# Mutations in an antibody Fv against an ASCH domain-containing protein

The target is an ASCH domain-containing protein from the Terrabacteria group.

Target sequence: MYGLFMIEPYGSLILDGFKSYDARSYSTNIRGKIAIIDSKTHLIKGYVTLTDVKEISFKEYVVWHNDAYKDFEIVNNQPSKKYYAWILEKPIKENKKIKVQRLSRNPWINLEGLNGNFEKK

Starting heavy chain (HC) and light chain (LC), each numbered sequentially: VH: QVQLVQSGAEMKKPGSSVKVSCKASGGTYNNYVIDWVRQAPGQGLEWMGGINFLYGSTKYAEKFQGRLTITADRATNTAYMELSSLRFEDTAIYYCAREGERSVGGVPFAYWGQGTLVTVSS VL: DIVMTQSPLSLPVTPGEPASISCRSNQSLIRPGGIPRFNWYLQRPGQSPQVLIYFIKYRFPGVPDRFSGSGSGTDFTLKISRVEAEDVGVYYCMQSLQGPYTFGPGTKVDIK

This is the structural model for those sequences.
């Protein structure tokens, strides 16, 4: 199972069900259940199922990224040529304090190699 | 820590203009929006417009189109609003507000200036 | 324009009691894949407004946990589990989904 590091409040919005798409400037081939990990605390916040990745227009990206105060920036300066919606389903919150060790700046981490780290508190 | 410090109170006559400054300090990012919000005596809050401080793009409430100009000076970290053709009903406290740090997801109106009283009287 | 309404407009409270403030928008503030653009602000007497709750339910850093937010696309609630004397002031809901950004009329919370 892969984990995805995210900054707040985006992880919370996803796990609370307010945000069923995650709009990004890059795609991924990762599918299935993934952990959502707080980039600051490195705690697992919960899990979602990444079911699909769809290419979207810049206009859709602005709507789905939906940062009303950042739409000045996006409308006047398109920072990427391609945009993608990552389709996220079945959010599940993690109530236990499970900290992962971040070994790189890669937003993805393979949690199978870190199973022993899940059980260390 | 983000701080917003505004220019002092102003007394103006009808038909004149006022320019209010908002100096931003603190924080770790320069890609943020500064908004202007006013509050007439005994009344609620009214959004007037805003500016992206990095890119200079602006947005105005239709009510103020044609008489409100919002600018930013990146060298001094200062935003300005200028309201022209002042009327008695423009008497209000004028606030600047800034979105939160990127680490908190761009919280709207997270930080507020102290307010600038503008009194329009003859 | 998105119209925001609040109920009640005046809320006399006794310290230690719970309080609840409702806000309603005339359009949904939630879009698929989007950030819910609904927020709560407090203006204490003689002070500038301050943010309490952003994106429906998330407390801004430093806001006490007696404040909680909830809601759906058009109906939103701010709760104070036990009111304290420092909680007096005017509470405003606000939408930042589309311009013009609009506030509710305010709810004045005061000690009775």
């Amino acid at each position: 199972m892969y984990g995805l590091f995210m900054i707040e409040p985006y992880g919370s919005l996803i796990l609370d069900g307010f945000k069923s798409y995650d709009a990004r400037s890059y795609s991924t081939n990762i599918r299935g259940k993934i952990a959502i990990i707080d980039s600051k605390t490195h705690l697992i916040k919960g899990y979602v199922t990444l079911t699909d990745v769809k290419e979207i227009s810049f206009k859709e990206y602005v709507v789905w990224h939906n940062d009303a105060y950042k739409d000045f920036e996006i409308v006047n300066n398109q920072p990427s040529k391609k945009y993608y919606a990552w389709i996220l389903e079945k959010p599940i919150k993690e109530n236990k304090k499970i900290k992962v060790q971040r070994l790189s700046r890669n937003p993805w981490i393979n949690l199978e190699g870190l199973n022993g780290n899940f059980e260390k508190k | 820590q983000v701080q917003l410090v505004q220019s002092g109170a102003e007394m103006k006559k009808p038909g004149s203009s006022v320019k209010v400054s908002c100096k931003a300090s603190g924080g770790t990012y320069n890609n943020y929006v500064i908004d202007w919000v006013r509050q007439a005596p005994g009344q609620g809050l009214e959004w007037m417009g805003g500016i992206n401080f990095l890119y200079g793009s602006t947005k105005y409430a239709e009510k103020f189109q044609g008489r409100l100009t919002i600018t930013a000076d990146r060298a001094t970290n200062t935003a300005y609003m200028e309201l022209s053709s002042l009327r008695f009903e423009d008497t209000a406290i004028y606030y600047c507000a800034r979105e939160g740090e990127r680490s908190v997801g761009g919280v709207p109106f997270a930080y507020w200036g102290q307010g600038t009283l503008v009194t329009v009287s003859s | 324009d998105i119209v925001m309404t609040q109920s009640p407009l005046s809320l006399p409270v006794t310290p230690g009691e719970p309080a609840s403030i409702s806000c309603r928008s005339n359009q949904s503030l939630i879009r698929p894949g989007g950030i819910p653009r609904f927020n709560w602000y407090l203006q204490r007497p003689g002070q500038s407004p301050q943010v309490l709750i952003y994106f429906i339910k998330y407390r801004f850093p430093g806001v006490p946990d007696r404040f909680s937010g909830s809601g759906s696309g058009t109906d939103f609630t701010l709760k104070i589990s036990r009111v304290e004397a420092e909680d007096v002031g005017v509470y405003y809901c606000m939408q930042s989904l589309q311009g013009p950004y609009t506030f509710g009329p305010g709810t004045k919370v005061d000690i009775k």

All structures are computed, and every statement about binding is a prediction drawn from a modelled interface rather than a measurement.

## Trial 1

The first mutations are LC G34->N + LC Y58->N. LC G34 only grazes the target, while LC Y58 lies against target S12 and L13 and hydrogen-bonds to D16 and the S12 backbone. Predicted affinity decreases sharply, and the starting sequence remains the working design. The complex cannot be modelled reliably, so the new contacts are unknown; losing the tyrosine's interactions is a plausible cause.

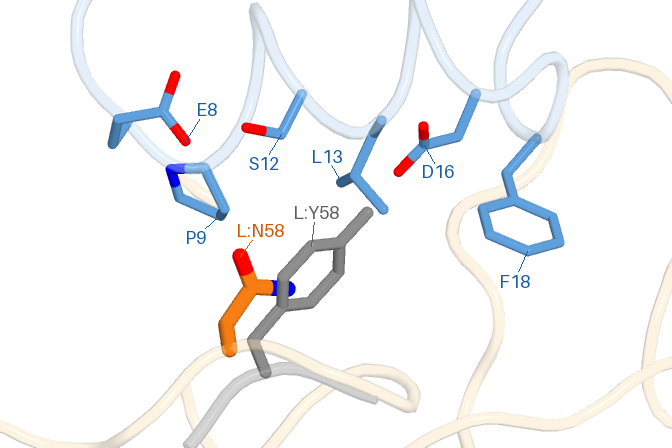
LC Y58->N near target S12, L13 and D16, with the old side chain gray, the new one orange and target residues blue. Throughout, dashed lines are the polar contacts of just the one model drawn; the text follows the consensus of the predictions, so the two can differ.

## Trial 2

HC G106->F + LC G34->F replaces two glycines that make only glancing contact, the first with target Y69 and the second with F18, K19 and W64. The pair is predicted to strengthen binding and is carried forward. In a shifted pose, LC F34 rests against target W64, and LC G33 and F34 form backbone hydrogen bonds with target S20 and F18, respectively. HC F106 makes little contact, so the LC loop is the likelier contributor, although neither mutation is tested alone.

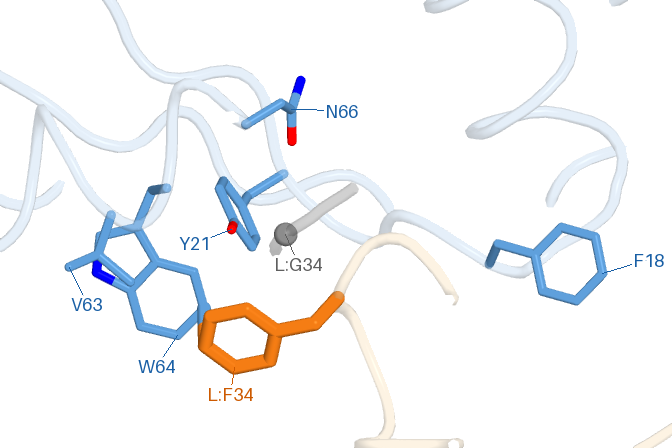
LC G34->F with target F18, Y21 and W64.

## Trial 3

This trial combines HC G50->R + HC E99->Q + LC R37->Q. HC G50 has no stable contact, HC E99 pairs with target K70 beside the like-charged D67, and LC R37 hydrogen-bonds to the target N66 backbone. Predicted affinity is essentially unchanged, and the working design stands. HC R50 forms a salt bridge with target D71 and LC Q37 bonds to target N66, but losing the K70 salt bridge and the bond to S20 may offset these gains.

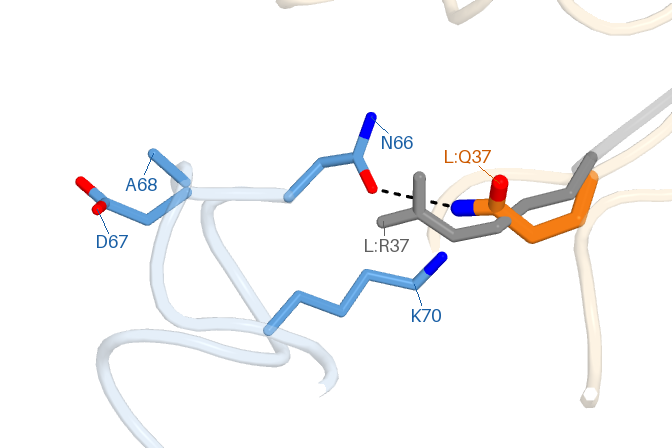
LC R37->Q with target N66, D67, A68 and K70.

## Trial 4

In HC E99->Q + HC R102->E, the original glutamate pairs with target K70, while the arginine touches target I7 and bonds to Y10 through its backbone. The variant is predicted to bind about as tightly and is not kept. HC E102 lies against target I7 and Y10, and HC Q99 makes little contact. Relief of repulsion from target D67 may balance the lost salt bridge.

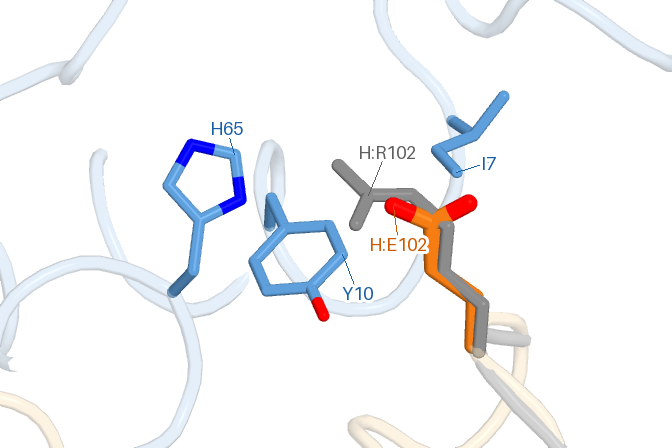
HC R102->E with target I7, Y10 and H65.

## Trial 5

Next comes HC N52->L + HC E99->R + HC R102->E. HC N52 only brushes target K70 and F72; the other two residues contact K70, I7 and Y10 as before. This variant is a better predicted binder and becomes the working design. HC L52 settles against target Y69, F72 and I74, and HC R99 hydrogen-bonds to the target D67 backbone. Since HC E102 brings no evident gain in trial 4, leucine's fit to this hydrophobic patch is a reasonable explanation, though the arginine may contribute.

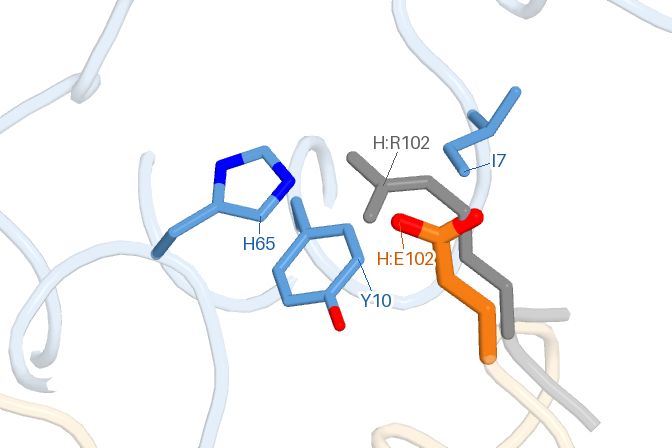
HC R102->E beside target I7, Y10 and H65.

## Trial 6

HC T58->M + HC R99->W + LC R37->Y replaces a threonine grazing target F72 and two arginines that engage target D67, through a hydrogen bond and a salt bridge, respectively. Predicted affinity stays about level, and the working design is retained. Both new rings contact target D67, while the methionine remains peripheral. Added packing may just compensate for the lost polar interactions.

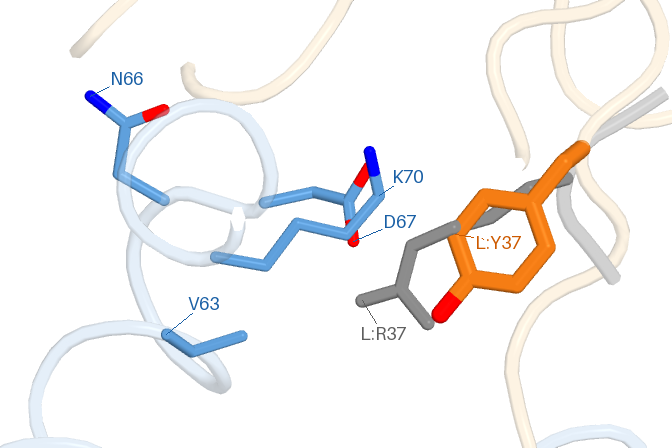
LC R37->Y with target N66, D67 and K70.

## Trial 7

The mutations are HC Y55->H + LC Y54->W + LC L97->F. The tyrosines touch target I74 and P9, respectively, and the leucine's backbone bonds to target K70. The set is predicted to weaken binding and is dropped. The I74 and P9 contacts persist, but LC F97 loses the hydrogen bond, which may account for part of the decline.

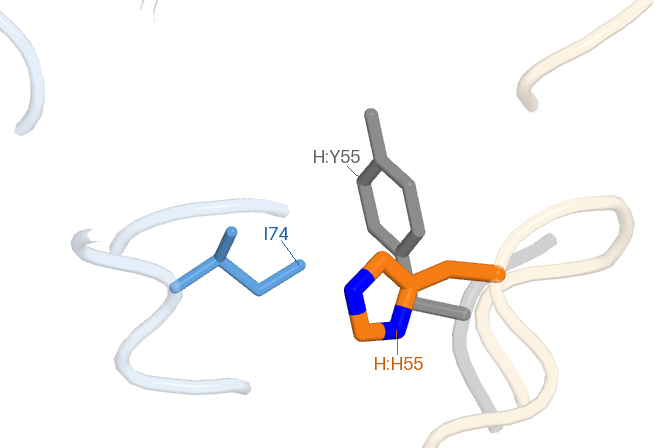
HC Y55->H with target I74.

## Trial 8

HC S57->T + HC E102->D alters a serine that touches target F72 and bonds to the E73 backbone, and a glutamate lying against target I7 and Y10. Predicted affinity is lower, so neither is kept. HC T57 retains only the F72 contact, HC D102 has no lasting partner, and the backbone bonds to target F18 and S20 disappear. Aspartate may be too short to reach I7 and Y10.

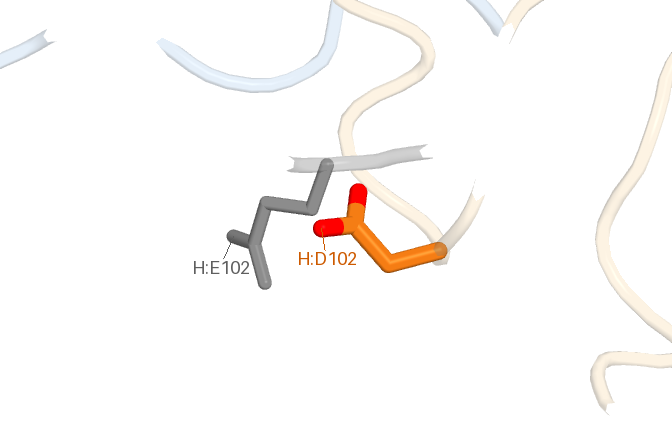
HC E102->D, with the old binder laid onto the new pose and no target residue close enough to draw.

## Trial 9

HC R99->Q + LC R37->Q exchanges the two arginines that engage target D67; LC R37 also sits near the like-charged target K70. Predicted affinity increases, and both mutations enter the working design. HC Q99 hydrogen-bonds to target N66, LC Q37 stays against target D67, and HC F106 gains contact with target H65. Neutral polar side chains may suit this stretch of mixed charge. Context appears to matter, because the same glutamines give no net gain in trial 3, in an earlier design and alongside HC R50.

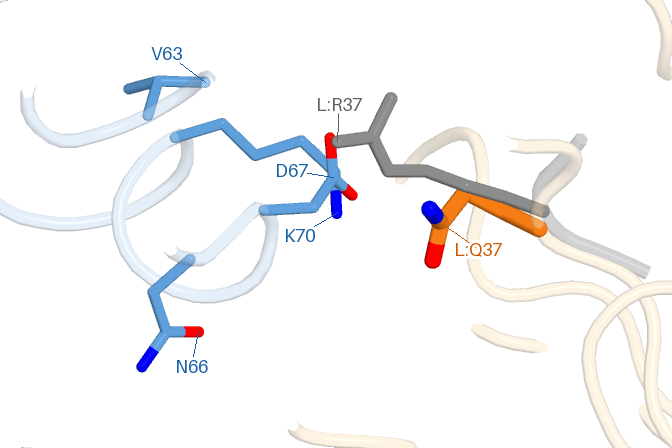
LC R37->Q with target V63, N66, D67 and K70.

## Trial 10

This trial makes HC Q99->S + LC F34->L + LC Y58->M. The glutamine bonds to target N66, the phenylalanine engages F18, Y21 and W64, and the tyrosine contacts S12, L13, D16 and F18. The variant is predicted to bind much more weakly and is discarded. Serine has no steady partner, leucine keeps only target Y21, and methionine only F18. The combined loss of aromatic surface and hydrogen bonds is the likely cause.

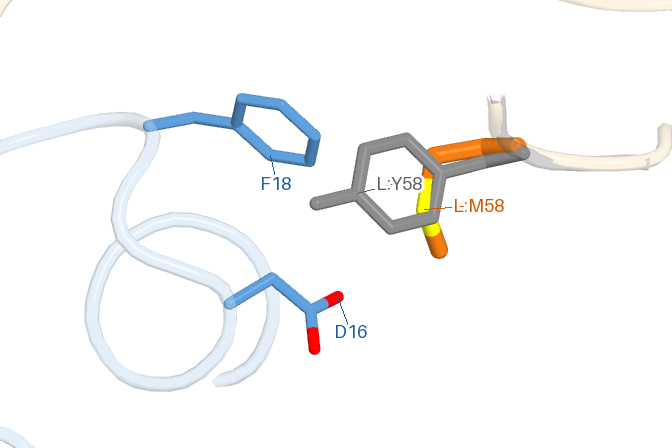
LC Y58->M with target D16 and F18, the old binder laid onto the new pose.

## Trial 11

HC L52->N + HC Q99->D changes the leucine against target Y69 and F72 and the glutamine bonded to N66. Predicted affinity is far lower, and the working design stays. The pose moves, HC N52 scarcely reaches target F72, and HC D99 forms a salt bridge with target K70. That charge pair apparently cannot replace the lost hydrophobic contact and hydrogen bonds.

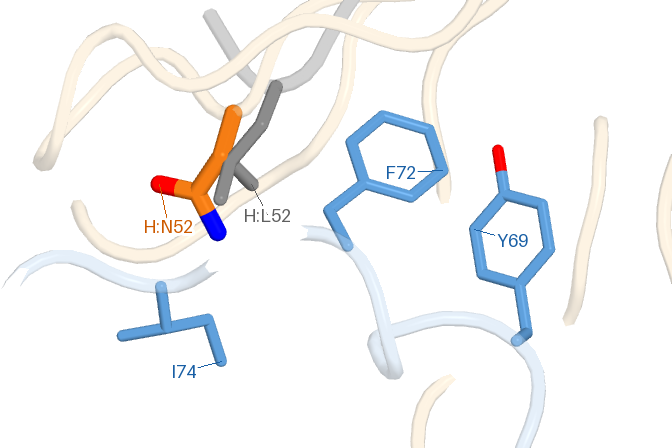
HC L52->N with target Y69, F72 and I74.

## Trial 12

In HC E102->N + LC I35->F, the glutamate starts against target I7 and Y10, and the isoleucine against Y10, L13 and K19. The result is a much poorer predicted binder and is set aside. LC F35 additionally reaches target H65 and D67, but HC N102 disengages and the backbone pairing with target F18 and S20 is lost. The larger ring may displace its loop, and asparagine, like aspartate, may be too short.

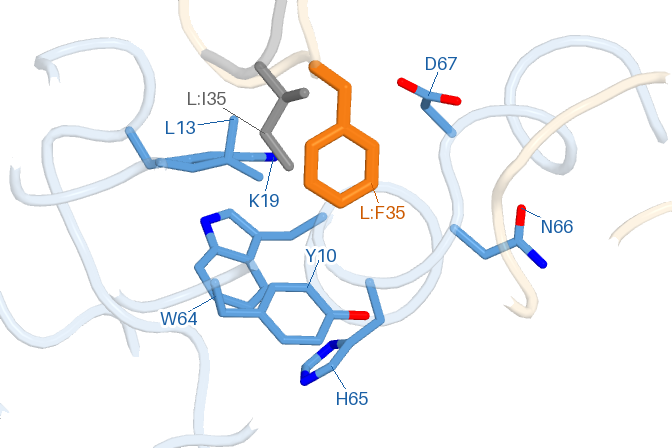
LC I35->F with target Y10, L13, K19, H65 and D67.

## Trial 13

LC I35->M + LC I56->K + LC Y58->F replaces residues that together cover target Y10, L13, F18 and K19, with the tyrosine also bonding to S12 and D16. These mutations are predicted to weaken binding greatly and are not adopted. LC M35 keeps only target L13, and the other two lose stable contact. Phenylalanine lacks tyrosine's hydrogen-bonding hydroxyl, and lysine probably suits target F18 less well than isoleucine does.

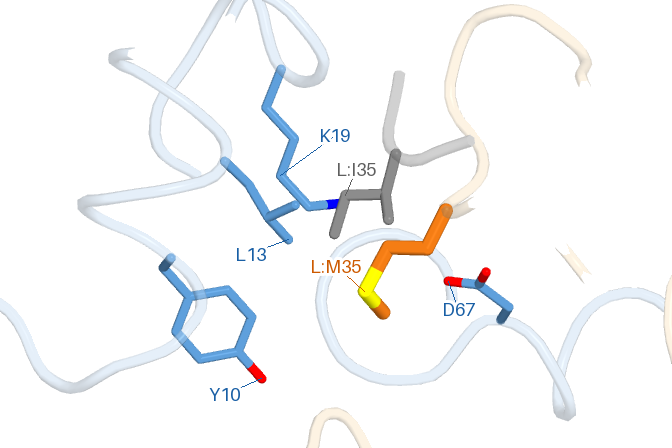
LC I35->M with target Y10, L13, K19 and D67.

## Trial 14

HC Q99->D + HC E102->R + LC F34->G alters the contacts with target N66, with I7 and Y10, and with F18, Y21 and W64, respectively. Predicted affinity decreases, leaving the working design in place. HC R102 still touches target I7, but the aspartate and glycine make only marginal contact. Neighbouring LC I35 also loses target Y10 and L13, suggesting that the phenylalanine helps seat the loop.

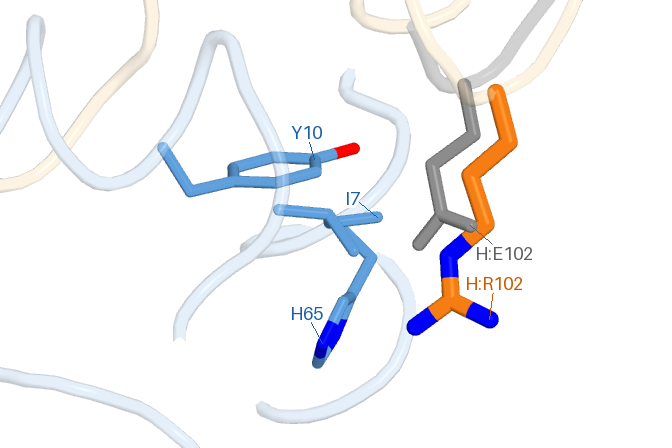
HC E102->R with target I7, Y10 and H65.

## Trial 15

LC P36->R + LC I56->Y + LC Y58->S changes residues that all touch target F18, including the tyrosine bonded to S12 and D16. The variant is predicted to bind far more weakly and is not kept. In a shifted pose, LC R36 still meets target F18, but LC Y56 only skims it and LC S58 has no stable contact. Losing the original tyrosine and the backbone bonds to target F18 and S20 probably contributes.

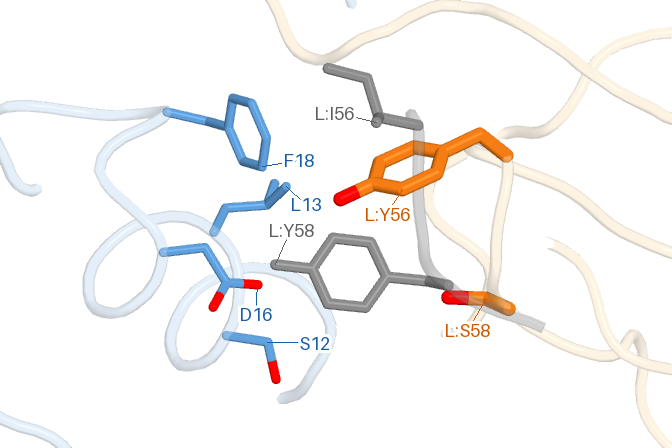
LC Y58->S + LC I56->Y with target S12, L13, D16 and F18.

## The final design and what the target favors

The best design is that of trial 9, with far higher predicted affinity than the start. It carries HC N52->L + HC E99->Q + HC R102->E + HC G106->F + LC G34->F + LC R37->Q.

Final sequence: VH: QVQLVQSGAEMKKPGSSVKVSCKASGGTYNNYVIDWVRQAPGQGLEWMGGILFLYGSTKYAEKFQGRLTITADRATNTAYMELSSLRFEDTAIYYCARQGEESVGFVPFAYWGQGTLVTVSS VL: DIVMTQSPLSLPVTPGEPASISCRSNQSLIRPGFIPQFNWYLQRPGQSPQVLIYFIKYRFPGVPDRFSGSGSGTDFTLKISRVEAEDVGVYYCMQSLQGPYTFGPGTKVDIK

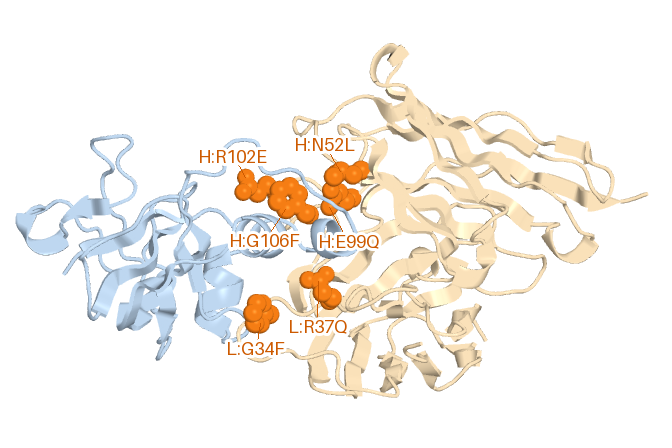
The final complex, with the target pale blue, the binder pale orange and side chains that differ from the start as orange spheres.

Because mutations come in groups, preferences at single positions are inferences. On the LC, the predictions favor an aromatic residue at 34 against target Y21 and W64, in a loop whose backbone pairs with target F18 and S20. They also favor keeping LC I35 and I56 on the hydrophobic surface around target L13 and F18, and LC Y58 for its ring and its bonds to target S12 and D16. Every variant replacing that tyrosine is a much poorer predicted binder.

On the HC, the predictions favor a hydrophobic residue at 52 against target Y69 and F72, and a side chain at 102 long enough to reach target I7 and Y10. Near target N66, D67 and K70, they favor glutamine at HC 99 and LC 37, with HC F106 alongside. They disfavor aspartate at HC 99, short residues at HC 102 and extra bulk at LC 35. A new salt bridge or wider contact does not raise predicted affinity in these trials when it costs the existing backbone hydrogen bonds.